# Reading a minibinder's interface with an ArsR family regulator

The target is an ArsR family transcriptional regulator from Bacillales.

Target sequence: MNNPQAIFPLQLECTLYFETNQYAYETVEGLSLRLGRNAADLVKTLEHLVKLDILQVDGEGLNAVYCYNQPKLVSGVELSWEKS

Starting binder: SILATYPEEAEVPPEAEEGNPVRRHRHIVIEELGEDRFRLRIERIDIVLKGGEREPTEETIEFEFDVKKPSASIPLLLWILAREIVEVLKAAQ

Every structure and outcome here is computed rather than measured, and reflects how a model judges the interface.

## The middle of the binder's helix

Problem: The starting binder is the first template, the design a variant must beat. Its Ile80, in the helix, has no lasting contact with the target. What does I80M do?

Solution: Predicted binding is essentially unchanged, so the template stays. Met80 finds no steady partner either, which probably explains why the swap matters so little.

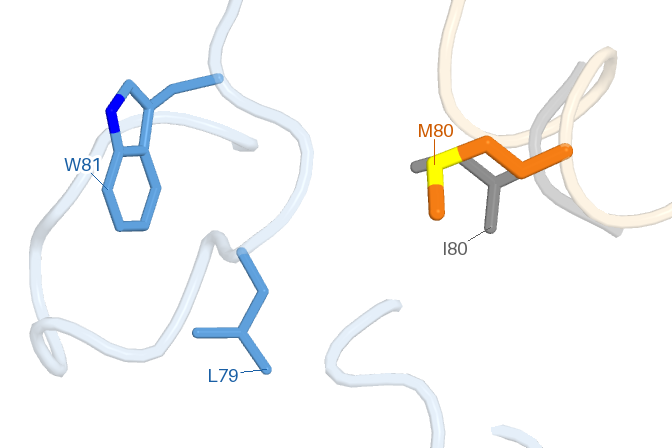
I80M near target Leu79 and Trp81, with the old side chain gray, the new one orange and target residues blue. In every panel, a dashed line is a polar contact in that particular model; the text goes by what most predictions agree on, which may be fewer bonds.

Problem: Binder Leu81, next along the helix, rests against target Gln11, Leu12 and Leu49. How does L81V fare?

Solution: This variant is more likely to bind, by the model, and becomes the template. Val81 keeps target Gln11 and trades Leu12 and Leu49 for Thr15. A shorter nonpolar side chain may let the two helices sit together more comfortably.

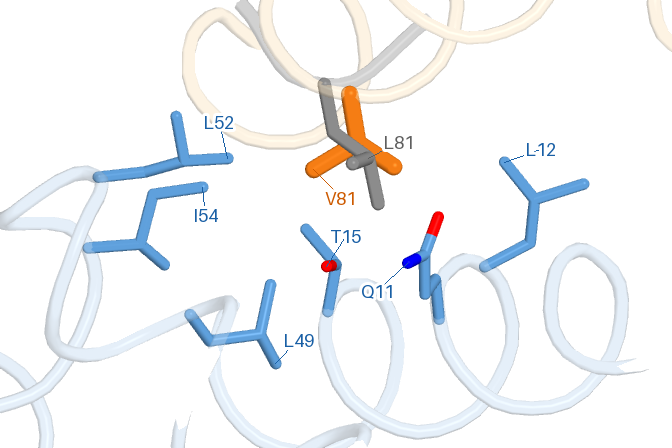
L81V among target Gln11, Leu12, Thr15, Leu49, Leu52 and Ile54.

## The sheet and the helix's C-terminal turns

Problem: Leu40, on the binder's third strand, lies against target Leu12. What follows from L40F?

Solution: The edit is predicted to diminish binding sharply, and Leu40 stays. The model cannot place the variant with confidence, so there are no new contacts to read. Perhaps the ring is too bulky for the space beside target Leu12.

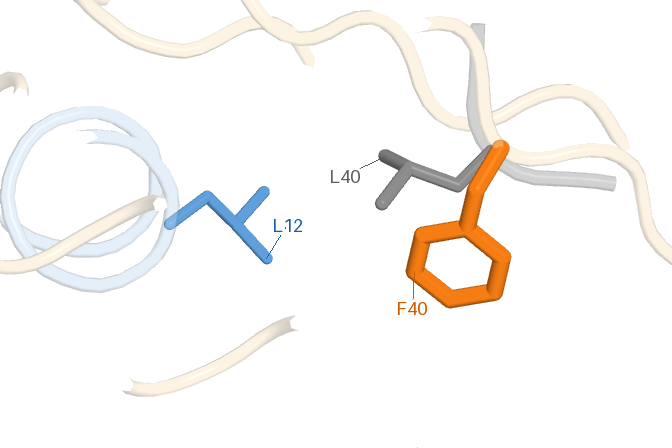
L40F beside target Leu12, with the variant laid onto the template's pose.

Problem: On the binder's second strand, Arg26 leans on target Glu13. What happens with R26F?

Solution: By the model, binding becomes far less likely, and the edit is dropped. No reliable arrangement emerges. Phenylalanine has neither positive charge nor side-chain hydrogen-bond donors, which plausibly makes it a poor neighbor for a glutamate.

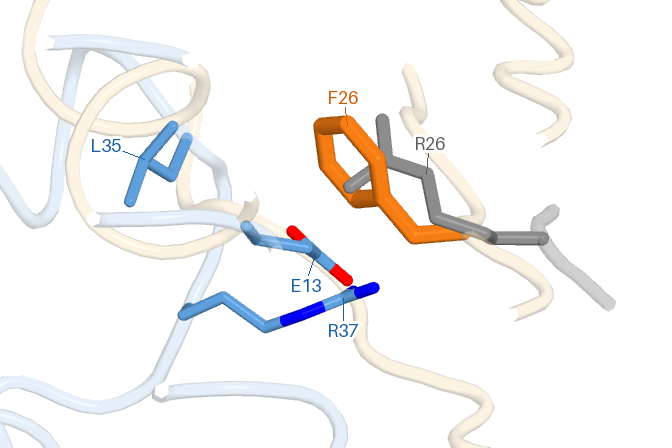
R26F, overlaid on the template's pose, with target Glu13, Leu35 and Arg37.

Problem: Binder Pro13, in a loop, has no steady target partner, while Glu84, in the helix, hydrogen-bonds to target His48. What do P13E and E84Y do together?

Solution: They are predicted to diminish binding greatly, leave the pose uncertain, and are not kept. Losing the bond to target His48 is one possible cause, but removing proline could also loosen the binder's loop. This variant cannot separate the two.

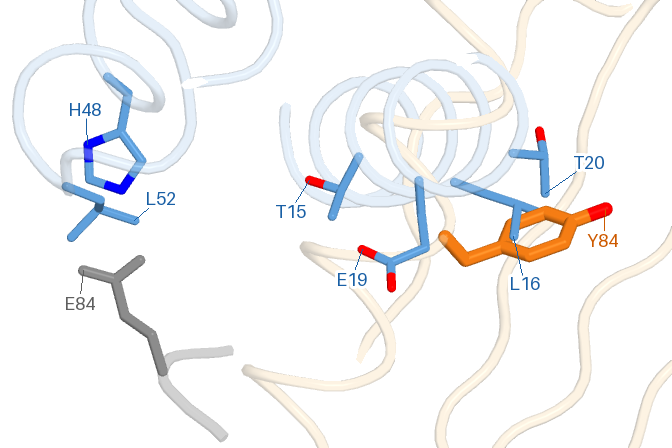
E84Y, superimposed on the template's pose, with target residues including Glu19, His48 and Leu52.

Problem: Arg44, on the binder's third strand, grazes target Leu16, and Leu89, late in its helix, meets target Gln5 and Phe8. How does R44I with L89N compare?

Solution: The variant is much less likely to bind, by the model, which finds no convincing placement for it. The template stands. Polar asparagine would probably cover target Phe8 poorly, though the strand edit may share responsibility.

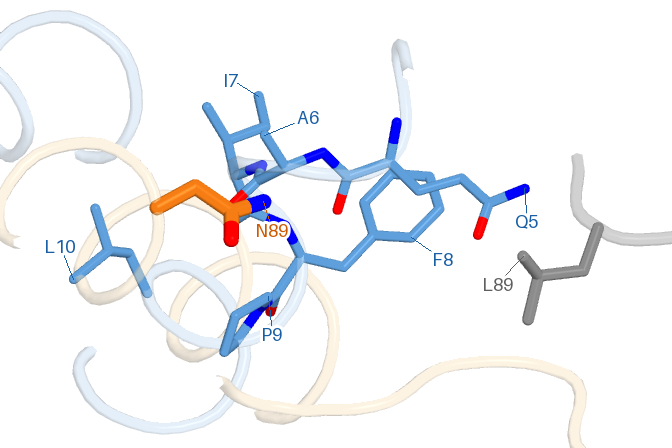
L89N, laid onto the template's pose, alongside target Gln5 through Leu10.

Problem: On the binder's first strand, Tyr6 touches target Gln5, Phe8 and Pro9, whereas Glu9 makes no lasting contact. What comes of Y6Q with E9Q?

Solution: Predicted binding falls steeply, with no trustworthy pose, and both edits are set aside. Aromatic rings pack well on phenylalanine and proline, so losing Tyr6 is a reasonable suspect, although E9Q is not tested alone.

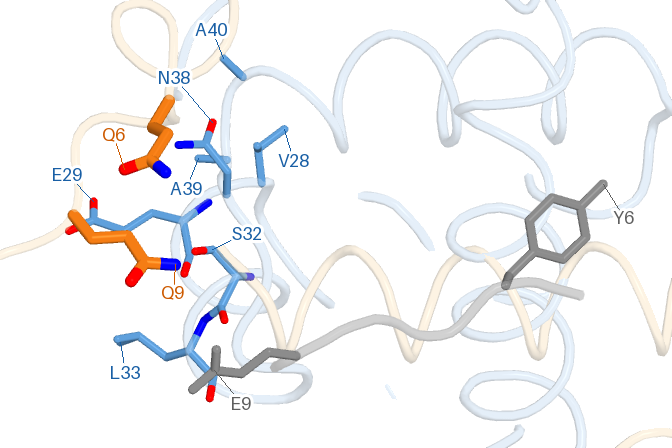
Y6Q and E9Q, overlaid on the template's pose, with target residues including Val28, Glu29, Leu33 and Asn38.

## The loop leading into the helix

Problem: Binder Pro75 sits just before the helix, against target Glu19. What is the effect of P75R?

Solution: The edit is predicted to diminish binding severely, so proline remains. Although arginine could in principle pair with glutamate, the model settles on no clear pose. Proline's rigidity may matter more here than an opposite charge.

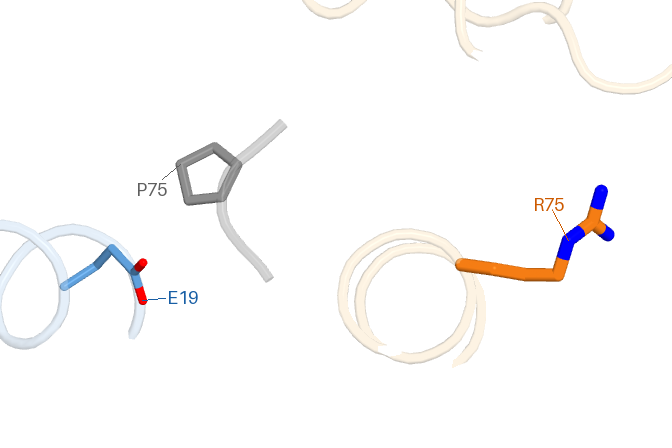
P75R beside target Glu19, with the variant placed in the template's pose.

Problem: Leu76, at the start of the binder's helix, only brushes target Glu19 and Leu73. Where does L76Y leave things?

Solution: The variant is about as likely to bind as before, by the model, and is not adopted. Tyr76 merely skims target Glu19, so its ring seems to add little. Binder Glu8 also loses its closeness to like-charged target Glu13, without evident benefit.

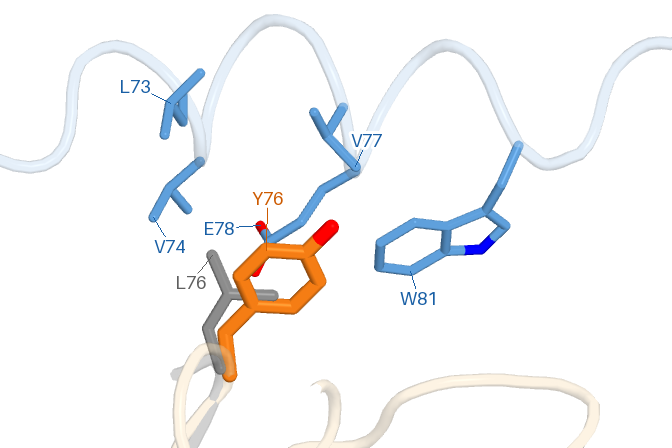
L76Y near target Leu73, Val74, Val77, Glu78 and Trp81.

## Around the target's N-terminal helix

Problem: Binder Tyr6 still lies against target Gln5, Phe8 and Pro9, and Arg24, on the second strand, has no steady contact in this template. What do Y6W and R24M do?

Solution: Together they are predicted to boost binding, giving a new template. Trp6 retains target Phe8 and Pro9 and hydrogen-bonds to the backbone of Gln5, while Met24 stays unengaged. Elsewhere, binder Arg26 gains a hydrogen bond to the backbone of target Leu35, the backbones of binder Leu77 and Leu78 bond to target Glu19, and binder Glu8 is no longer near target Glu13. The larger ring may seat the whole binder better, but neither edit can be credited alone.

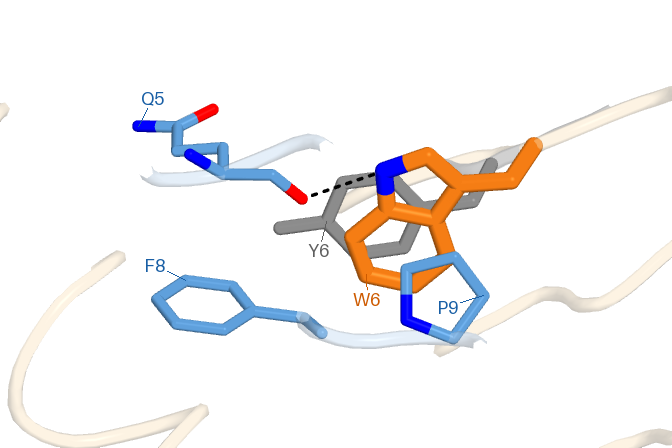
Y6W with target Gln5, Phe8 and Pro9.

Problem: In the binder's helix, Val81 contacts two polar target residues, Gln11 and Thr15. How does V81N fare?

Solution: By the model, this variant is far less likely to bind, and valine stays. Yet Asn81 hydrogen-bonds to both residues and still rests on target Gln11. Those bonds probably fail to repay the cost of stripping water from an amide, and asparagine is also a weak helix former.

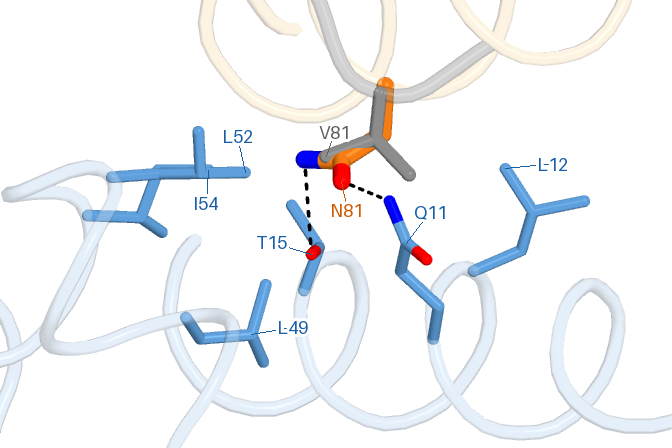
V81N among target Gln11, Leu12, Thr15, Leu49, Leu52 and Ile54.

Problem: Binder Ile30, on the second strand, lightly touches target Leu12, and Ile61, on the fourth, just reaches target Leu16. What about I30A with I61L?

Solution: The pair is predicted to diminish binding heavily and is discarded. No dependable pose appears, and such faint contacts do not explain the loss. Isoleucine favors strands, so replacing both might weaken the binder's own sheet.

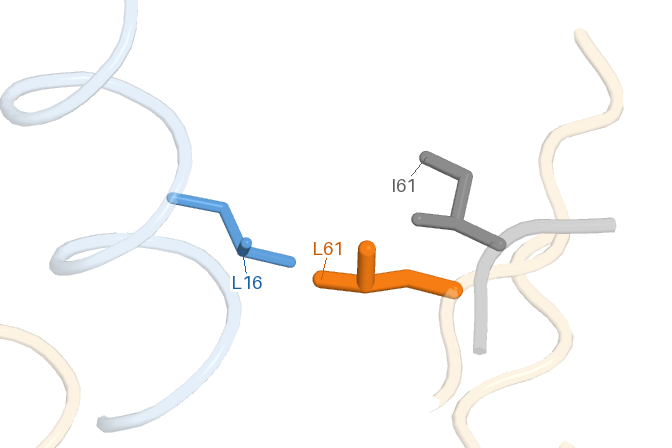
I61L next to target Leu16.

Problem: Binder Arg26 now forms a salt bridge with target Glu13, bonds to the backbone of Leu35 and lies against like-charged Arg37. Trp79, in the binder's helix, has no steady partner. What results from R26V with W79L?

Solution: Binding is much less likely, by the model, and the template holds. The binder takes a different pose, with Val26 making no lasting contact and Leu79 meeting target Pro71 and Leu73. As with R26F, losing arginine's polar interactions could be responsible, though W79L may contribute.

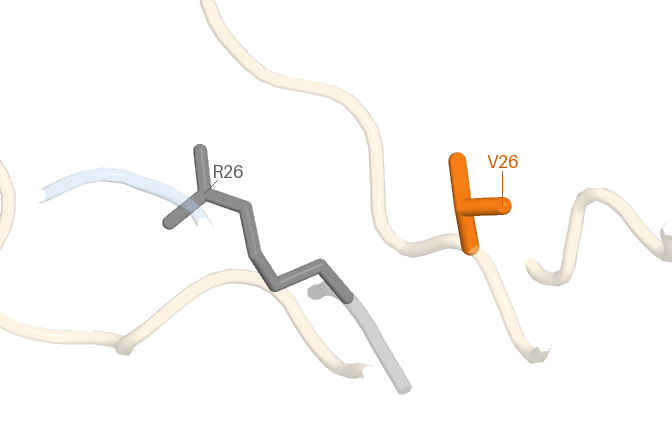
R26V, with the old binder laid onto the new pose and no target residue close enough to draw.

## Near target Glu19 and the Gly36–Arg37 loop

Problem: Early in the binder's helix, Leu77 contacts target Glu19, Ile54 and Tyr68, and its backbone hydrogen-bonds to Glu19. What does L77S do?

Solution: The edit is predicted to boost binding and joins the template. Ser77 hydrogen-bonds to target Glu19 and still touches Ile54. Binder Leu76 gains target Pro71 and binder Val81 gains target Leu12. In exchange, binder Ile28 leaves target Glu13, and binder Leu78 loses both target Leu12 and its backbone bond to Glu19. A small polar residue plausibly suits a helix start that faces a carboxylate.

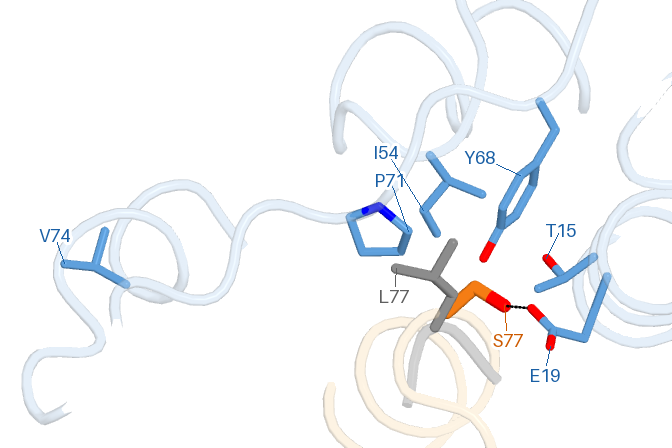
L77S with target residues including Thr15, Glu19, Ile54 and Tyr68.

Problem: Glu11, on the binder's first strand, has no consistent target contact. How does E11T compare?

Solution: Predicted binding holds level, and the template keeps Glu11. Thr11 grazes target Gly36 and Arg37, and binder Ile28 picks up target Leu12, changes apparently too small to matter.

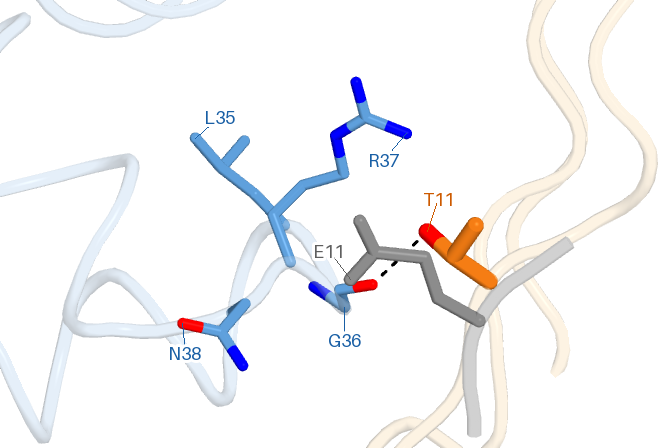
E11T near target Leu35, Gly36, Arg37 and Asn38.

Problem: In the binder's sheet, Met24 has no steady partner and Ile61 only brushes target Leu16. What happens with M24R and I61H?

Solution: This variant is more likely to bind, by the model, and becomes the template. The pose shifts, and His61 settles against target Leu16. Arg24 hydrogen-bonds to the backbone of target Gly36 and lies against both it and Arg37, despite the like charge. Binder Val12, Asn20 and Pro21 reach target Gly36, Leu33 and Arg34 respectively, while binder Arg26 stops packing against target Arg37. Since Arg24 lacks a steady contact in an earlier template, its value may depend on the pose, and the two edits cannot be separated.

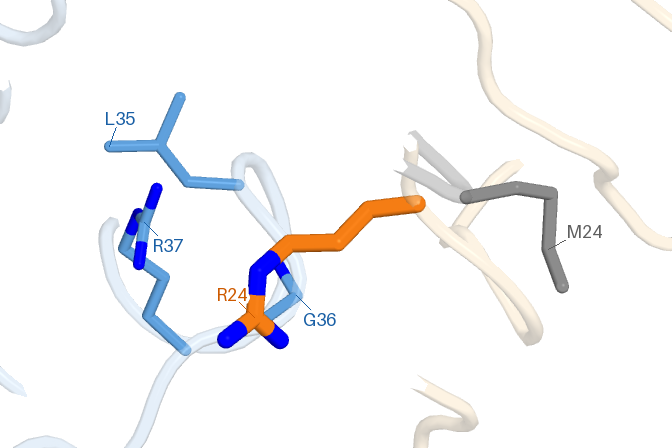
M24R beside target Leu35, Gly36 and Arg37.

## The whole interface

That variant is the best overall and is far more likely to bind than the start, by the model. It carries Y6W, I61H, L77S and L81V, with position 24 back to arginine, and its interface is predicted with confidence.

Final binder: SILATWPEEAEVPPEAEEGNPVRRHRHIVIEELGEDRFRLRIERIDIVLKGGEREPTEETHEFEFDVKKPSASIPLSLWIVAREIVEVLKAAQ

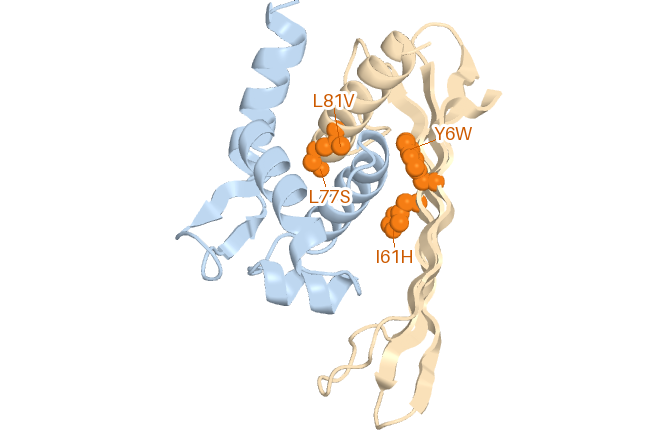
The final complex, with the target pale blue, the binder pale orange and side chains that differ from the start as orange spheres.

What does this target want from a binder? The predictions favor well-fitted nonpolar cover for target Phe8, Pro9, Leu12 and Thr15. On the binder, that means an aromatic ring at position 6, leucine at 40, compact valine at 81, and hydrophobic residues at 85, 88 and 89. His61 is accommodated beside target Leu16.

Around that patch they favor polar partners: binder Ser77 for target Glu19, binder Arg26 for target Glu13, binder Glu84 for target His48, and binder Arg24 for the backbone of target Gly36. Support for positions 6, 24, 61, 84 and 89 comes from paired edits, and for 85 and 88 from contacts alone.

They disfavor phenylalanine at 26 or 40, arginine in place of Pro75, and asparagine at 81, even though it adds hydrogen bonds. Lone swaps at the fringe, at positions 11, 76 and 80, leave predicted binding about where it is.